How do you hold on to a mostly helical surface where a long stripe of leucines, isoleucines and valines runs between charged and polar residues? A binder has to cover the greasy part while offering the edges compatible partners. That was the problem posed by biogenesis of lysosome-related organelles complex 1 subunit 7 from Elapidae (the sequence may be just one domain), and the starting point was a 94-residue minibinder that met it with two helices.

Target sequence: MAATAGLSSPAGPVDRDVFAEGLLEFLRPAVGQLDSHVHAVRESQVELREHIDSLAAELCRINEDQKVALDLDPYVKKLLNARRRVVLVNNILQNAQVL

Starting binder: DKKDKKDKKKKKKIKEIIKDLKDNIKELKEVLQEIQASSEDLKSKLSKLEKGDDDDEAKKRIKRIIDLHEKLIKSLKKNIKAQENFAEFLEKLG

The two are predicted to dock like this:
Amino acid sequence: MAATAGLSSPAGPVDRDVFAEGLLEFLRPAVGQLDSHVHAVRESQVELREHIDSLAAELCRINEDQKVALDLDPYVKKLLNARRRVVLVNNILQNAQVL
Amino acid sequence: DKKDKKDKKKKKKIKEIIKDLKDNIKELKEVLQEIQASSEDLKSKLSKLEKGDDDDEAKKRIKRIIDLHEKLIKSLKKNIKAQENFAEFLEKLG
């Protein structure tokens, strides 16, 4: 469970019981939405990485068979860079979950 | 005052997360455009080859590469959308 120390406190206590309950109800969906967004990104990340790997592998196979490495090298490099960007999202997601 | 410092650190981290997401989204959208263009070029090449041949290994390879492009396009759009939704949610929090 993500520890969110220091959830915002009310600036001024006018109706403390009502305000506190309203704030808790407001924040509870926000924590669930955070988890939902992180899950959606992680799930799509798995599919995306698998598809990048499949395309890159097939392109590498073509290079081996046909000796046409020059025409495909820049494209394969772009795919591998995209793969690295997908993996870097993991650091972003972990930072968000520590919040 | 320690609490104030901690809140400032959290706000700064949220802004950094949003920026990192937006930078990632921008780069992936550029990749998406290139993959879409490559897919269209391959479809054109396949159309020309189908006029002249039947069991050609080249046609089978191009069809497979197109299929992999279409799967990649679909998952890349899905990932970009998920990151966009997440960034939008974080902007509402910050």

All structures and binding outcomes here were predicted by computer, not measured. Each mutant was made from the current lead and compared with it, beginning with the starting binder.

The first mutant changed binder aspartate 7 to alanine, alanine 82 to serine and asparagine 85 to glutamine. Ala82 sat against target Ala40 and Val41, Asn85 grazed target His37, and Asp7 had no lasting partner. The thing to know about this set is that it left the predicted interaction about where it was. Ser82 added a hydrogen bond to target Ser44, which may only have repaid the cost of taking a hydroxyl out of water.

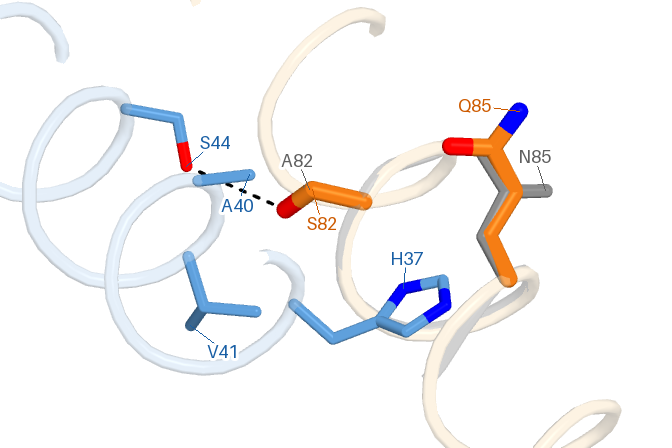
Alanine 82 to serine and asparagine 85 to glutamine, with old side chains gray, new ones orange, and target His37, Ala40, Val41 and Ser44 blue. The close-ups each come from a single predicted structure, whose polar contacts are dashed; only those that persist from model to model count as bonds in the text.

Next came lysine 10 to valine, aspartate 20 to glutamine and arginine 61 to serine. Lys10 brushed target Leu99, Asp20 lay on target Ile92, and binder Arg61 leaned on target Ile62 while pairing with target Asp65. Here the call was that predicted binding stayed flat. Gln20 and Ser61 kept the packing but the salt bridge disappeared, suggesting that this ion pair was dispensable.

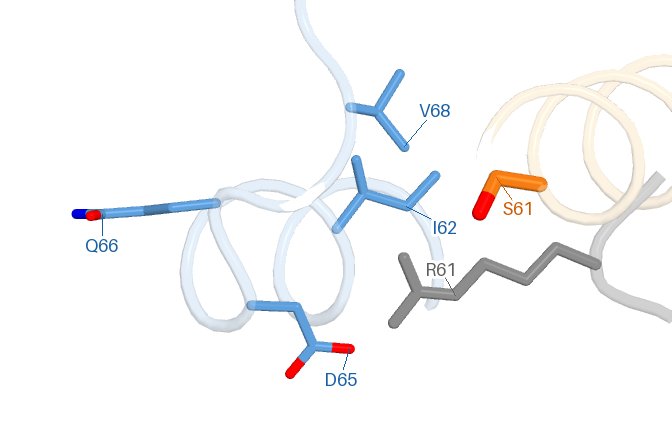
Arginine 61 to serine, beside target Ile62, Asp65, Gln66 and Val68.

Lysine 71 to phenylalanine and lysine 78 to proline both fell in the binder's second helix. Lys71 met target His51 through packing and a backbone hydrogen bond, while Lys78 skimmed target Ser44 and Glu47. The computed binding call was no real change. Phe71 preserved both interactions with the histidine, and Pro78 just reached target Ser44. Proline usually strains a helix, and the contacts did not explain why it was tolerated.

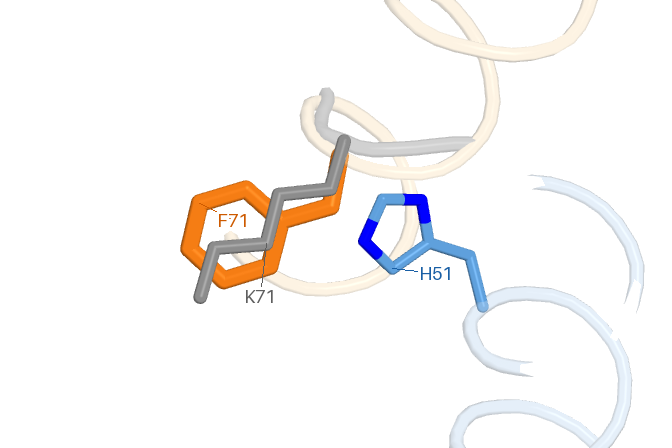
Lysine 71 to phenylalanine, next to target His51.

Another mutant combined isoleucine 14 to valine, leucine 72 to phenylalanine and asparagine 79 to lysine. Ile14 touched target Leu99, Leu72 rested on target His51 and Ile52, and Asn79 lay against target Leu48 while hydrogen bonding to target Ser44. This combination was predicted to weaken the interaction. Phe72 left the histidine and reached target Leu48 and Ala82, and Lys79 bonded to target Gln45 instead. Polar links to target Tyr75 and Lys78 also vanished. The larger side chains may have shifted the helices, though no single substitution could be blamed.

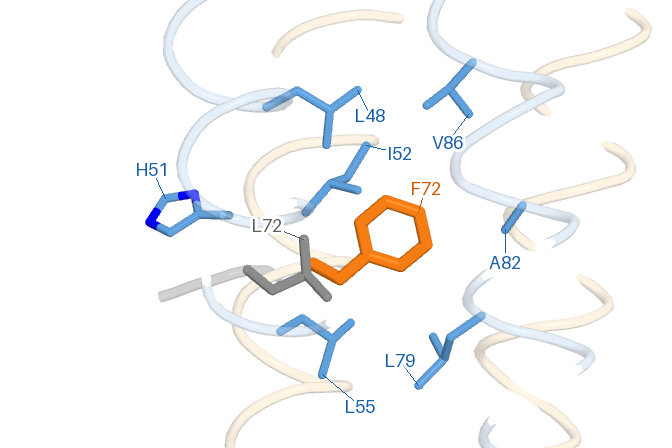
Leucine 72 to phenylalanine, among target Leu48, His51, Ile52 and Ala82.

Near the binder's C terminus, phenylalanine 89 to methionine was paired with leucine 93 to lysine. Phe89 covered target Gln33, Leu34 and His37, whereas Leu93 hardly reached target Ala30. Modelled binding came out level. Met89 retained target Leu34 and His37, and Lys93 grazed target Gln33, so a flexible hydrophobe could apparently stand in for the ring.

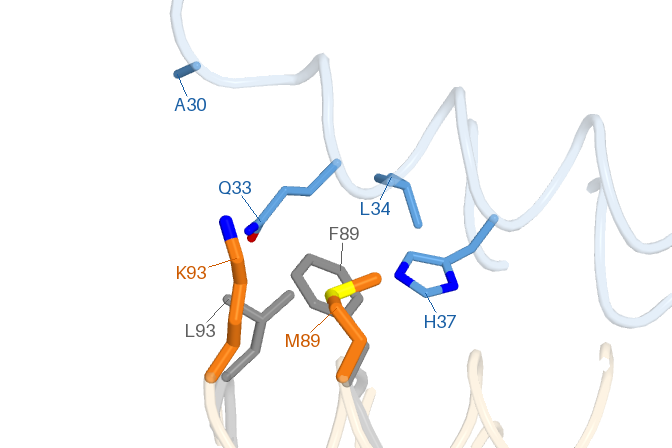
Phenylalanine 89 to methionine and leucine 93 to lysine, with target Ala30, Gln33, Leu34 and His37.

Arginine 61 to serine then reappeared, with leucine 76 to alanine and glutamine 83 to methionine. Binder Arg61 engaged target Ile62 and Asp65, Leu76 touched target Leu48, and Gln83 touched target Val41. The predicted binding call was essentially no change. The salt bridge went again and Ala76 nearly lost its partner, but Met83 added target Val89 and binder Leu28 picked up target Leu48. New packing may have offset what was removed.

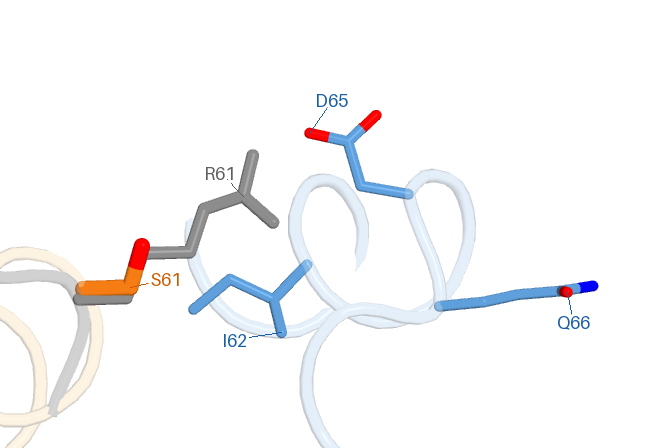
Arginine 61 to serine, facing target Ile62, Asp65 and Gln66.

Arginine 64 to tyrosine was tried alone. Arg64 formed a salt bridge with target Glu58 but also sat near the like charge of target Arg61. The thing to know about this swap is that it hardly altered the modelled interaction. Tyr64 lay against the glutamate, and losing an attraction and a repulsion together plausibly came out even.

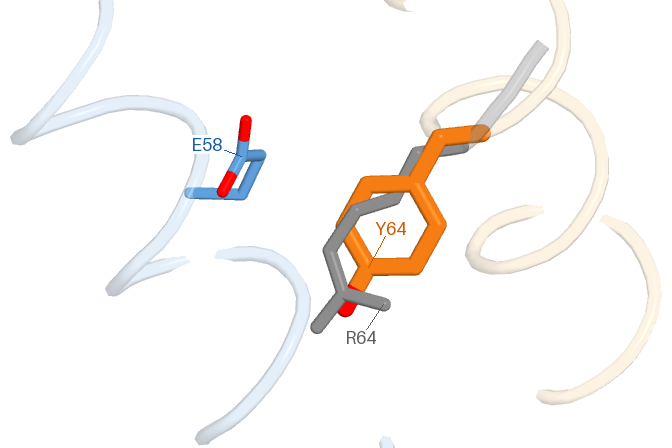
Arginine 64 to tyrosine, alongside target Glu58.

The next mutant carried aspartate 23 to asparagine, isoleucine 35 to valine and leucine 68 to arginine. Asp23 brushed target Arg85, Ile35 contacted target Leu79, and Leu68 spanned target Ser54, Leu55 and Glu58. The call here was flat predicted binding. Arg68 kept that packing and added hydrogen bonding to the serine and a salt bridge to the glutamate, while Asn23 and Val35 loosened their contacts. Those losses, or competition from water, may have cancelled the new bonds.

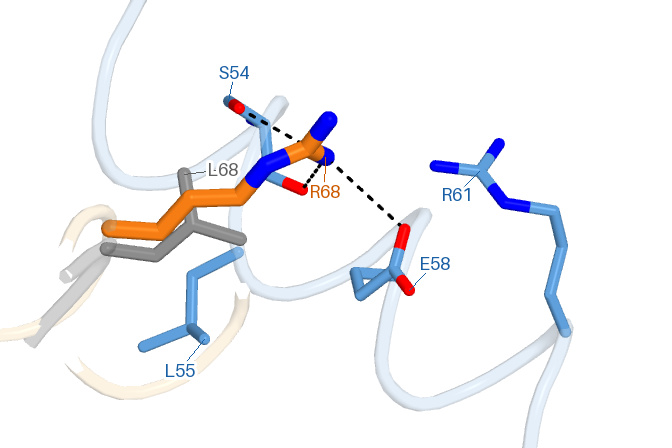
Leucine 68 to arginine, with target Ser54, Leu55, Glu58 and Arg61.

Isoleucine 17 to threonine arrived with serine 38 to glutamate and glutamate 50 to serine. Ile17 sat on target Asn95 and Ala96, Ser38 met target Tyr75, and Glu50 had no regular partner. The computed verdict on binding was a draw. Thr17 only skimmed target Ile92 and Ala96, while Glu38 stayed on the tyrosine, so close packing at position 17 seemed not to be essential.

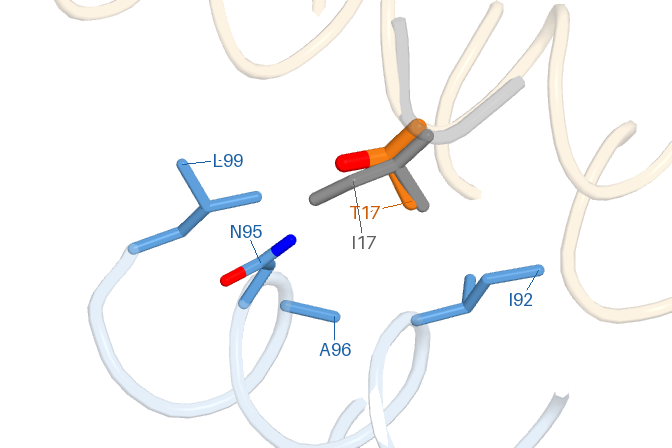
Isoleucine 17 to threonine, near target Ile92, Asn95, Ala96 and Leu99.

Leucine 42 to valine altered a first-helix residue with no persistent target contact. This substitution was predicted to strengthen the interaction, and the mutant became the current lead. Val42 settled against target Tyr75, binder Ser38 hydrogen bonded to target Lys78, and binder Leu49 reached target Gln66, although binder Glu34 and Ile35 lost their hold on target Lys78 and Leu79. The shorter side chain probably let the helix seat differently.

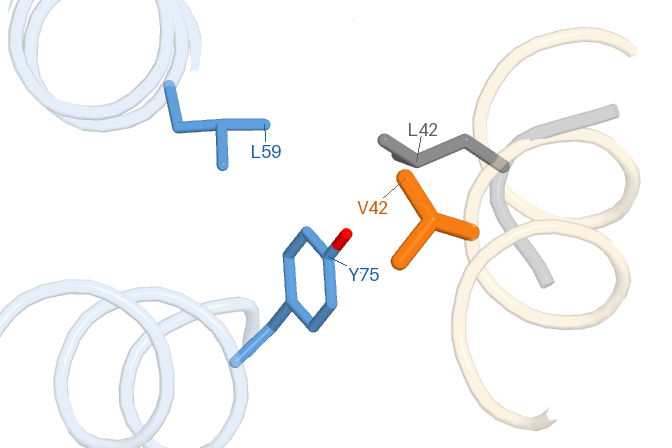
Leucine 42 to valine, with the old binder overlaid on the new pose beside target Leu59 and Tyr75.

On that Val42 background came asparagine 24 to tyrosine. Asn24 had hydrogen bonded to the backbone of target Arg85. Here was the call: predicted binding was down. Tyr24 bonded to the backbones of target Arg85 and Val86 and spread over both, plus target Leu88 and Val89. However, binder Lys13, Ile65 and Gln83 lost contacts with target Asn95, Leu55 and Val89, respectively. Accommodating the ring seemingly cost packing elsewhere.

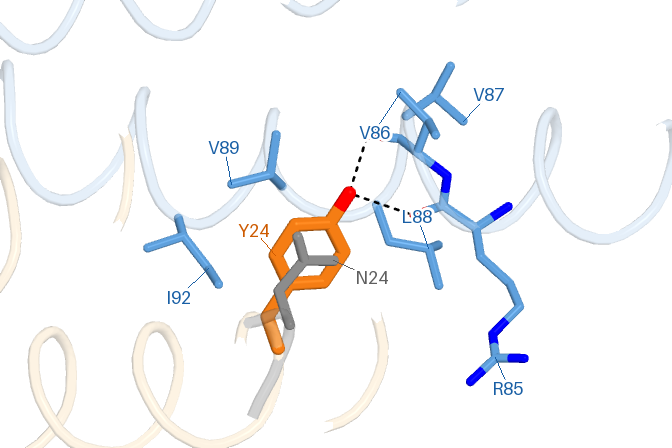
Asparagine 24 to tyrosine, by target Arg85, Val86, Leu88 and Val89.

Glutamate 27 to aspartate was coupled with lysine 71 to leucine. Glu27 grazed target Arg85, and Lys71 lay on target His51. The predicted binding call was a gain, and both substitutions joined the current lead. Asp27 still only brushed the arginine, Leu71 held the histidine with the backbone hydrogen bond restored, and binder Leu72 gained target Leu48. Leucine may have steadied this stretch, but neither change was isolated, and the earlier Phe71 mutant suggested that hydrophobicity alone was not enough.

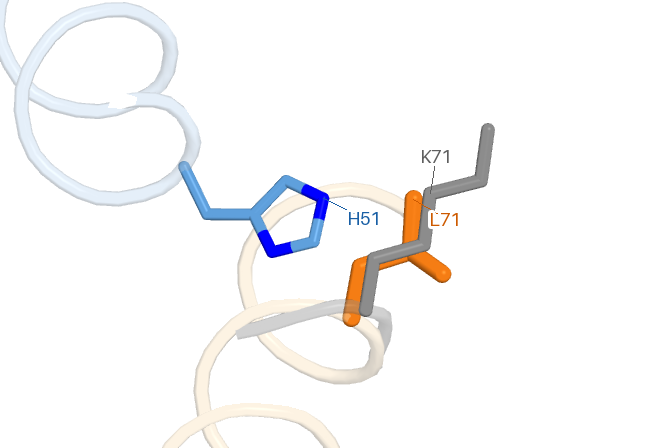
Lysine 71 to leucine, against target His51.

Then came lysine 10 to methionine and valine 31 to isoleucine. Lys10 had no stable contact in this lead, while Val31 nestled against target Ala82 and Arg85. The thing to know about this pair is that it weakened the computed interaction. Ile31 kept the same partners and Met10 grazed target Leu99, but binder Asn24 and Leu28 lost contacts with target Arg85. The extra carbon at position 31 may have crowded a close fit.

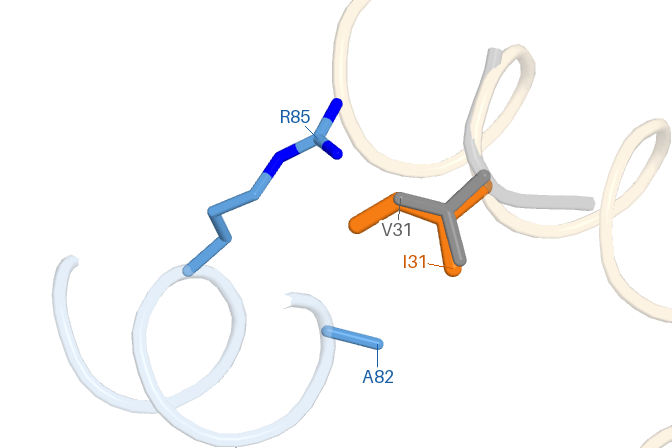
Valine 31 to isoleucine, beside target Ala82 and Arg85.

A further mutant changed isoleucine 17 to tyrosine, serine 38 to valine and aspartate 41 to isoleucine. Ile17 covered target Asn95, Ala96 and Leu99, Ser38 touched target Tyr75, and Asp41 had no consistent partner. Predicted binding went down. Tyr17 hydrogen bonded to target Asn95 and reached target Ile92, giving up the alanine and leucine. Val38 stayed on target Tyr75, but binder Val42 came off it, and Ile41 found no partner. Either disturbed patch could have been responsible.

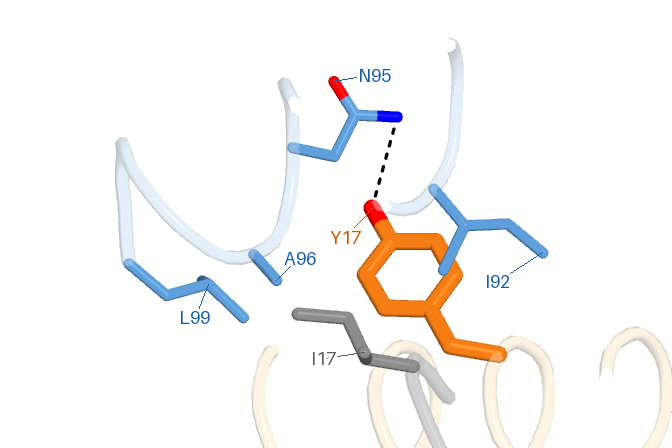
Isoleucine 17 to tyrosine, among target Ile92, Asn95, Ala96 and Leu99.

Glycine 52 to lysine, isoleucine 62 to valine and histidine 69 to phenylalanine were made together. Gly52 made no lasting contact, binder Ile62 met the target's own Ile62, and His69 rested on target Leu55. The modelled binding call was a gain, so all three were carried forward. Phe69 stayed on the leucine, Val62 eased away from its partner, and Lys52 remained free, while binder Glu30 and Glu34 gained salt bridges to target Arg85. A nonpolar ring may have suited the leucine better, and replacing glycine may have firmed up the helix, but the credit could not be divided.

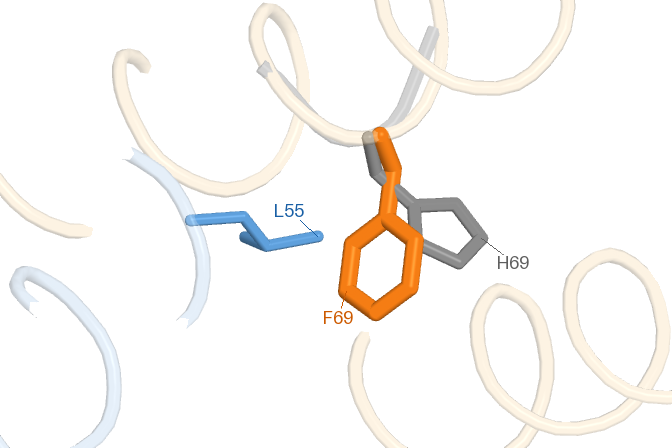
Histidine 69 to phenylalanine, next to target Leu55.

Lysine 45 to arginine came with serine 75 to proline. Lys45 lay along target Tyr75, and binder Ser75 touched target Glu47 and Leu48 while hydrogen bonding to target His51. This pair was predicted to weaken the interaction. Arg45 only skimmed target Asp71 and Tyr75, Pro75 touched target Leu48 and His51 without the hydrogen bond, and binder Asp27 and Glu34 lost their salt bridges to target Arg85. Proline was perhaps harder to absorb here than at the more peripheral position 78, though Arg45 may have contributed.

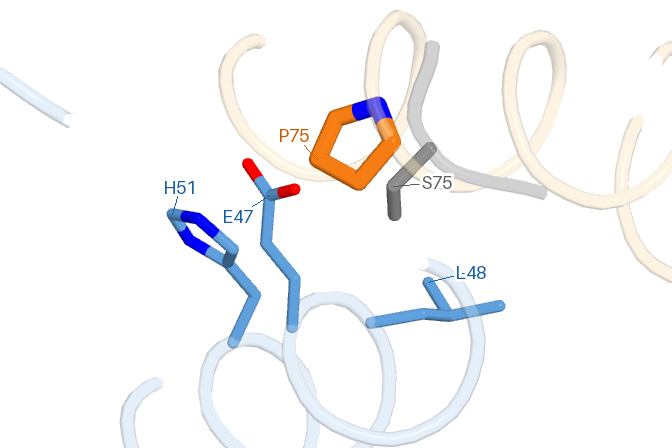
Serine 75 to proline, with target Glu47, Leu48 and His51.

The best design overall therefore carried Asp27, Val42, Lys52, Val62, Phe69 and Leu71. Its predicted binding was far better than the starting binder's, and its interface was modelled with confidence.

Final binder: DKKDKKDKKKKKKIKEIIKDLKDNIKDLKEVLQEIQASSEDVKSKLSKLEKKDDDDEAKKRVKRIIDLFELLIKSLKKNIKAQENFAEFLEKLG

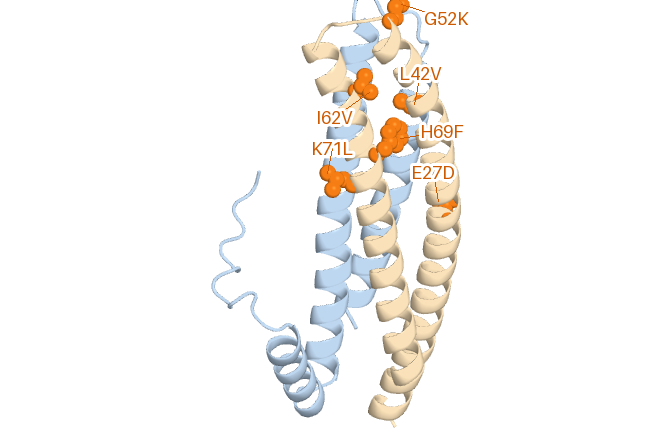
The whole final complex, with the target pale blue, the binder pale orange and side chains that differ from the start as orange spheres.

What the predictions favored was a continuous hydrophobic face that let both helices lie close. On the binder's first helix, Ile14, Ile17, Leu21 and Leu28 covered the target from Leu99 back to Val86, with compact valines at 31 and 42 against target Ala82 and Tyr75. On the second, Ile65, Leu68, Phe69, Leu71, Leu72 and Leu76 followed the target from Ile62 to Leu48, while Phe86 and Phe89 covered the patch around target Leu34 and His37. Methionine also appeared acceptable at 89. Of the retained substitutions only Val42 was tested alone, and some contact residues, including Phe86, were never varied.

Around that core, the favored design placed acidic side chains at 27, 30 and 34 near target Arg85, and kept the small hydrogen bonders Ser75 and Asn79 opposite target His51 and Ser44. The predictions argued against tyrosine at binder position 24 and, less certainly because other substitutions came along, against extra bulk at 17, 31, 72 and 79 or proline at 75. An added local contact was no guarantee of better predicted binding, especially when packing elsewhere came loose.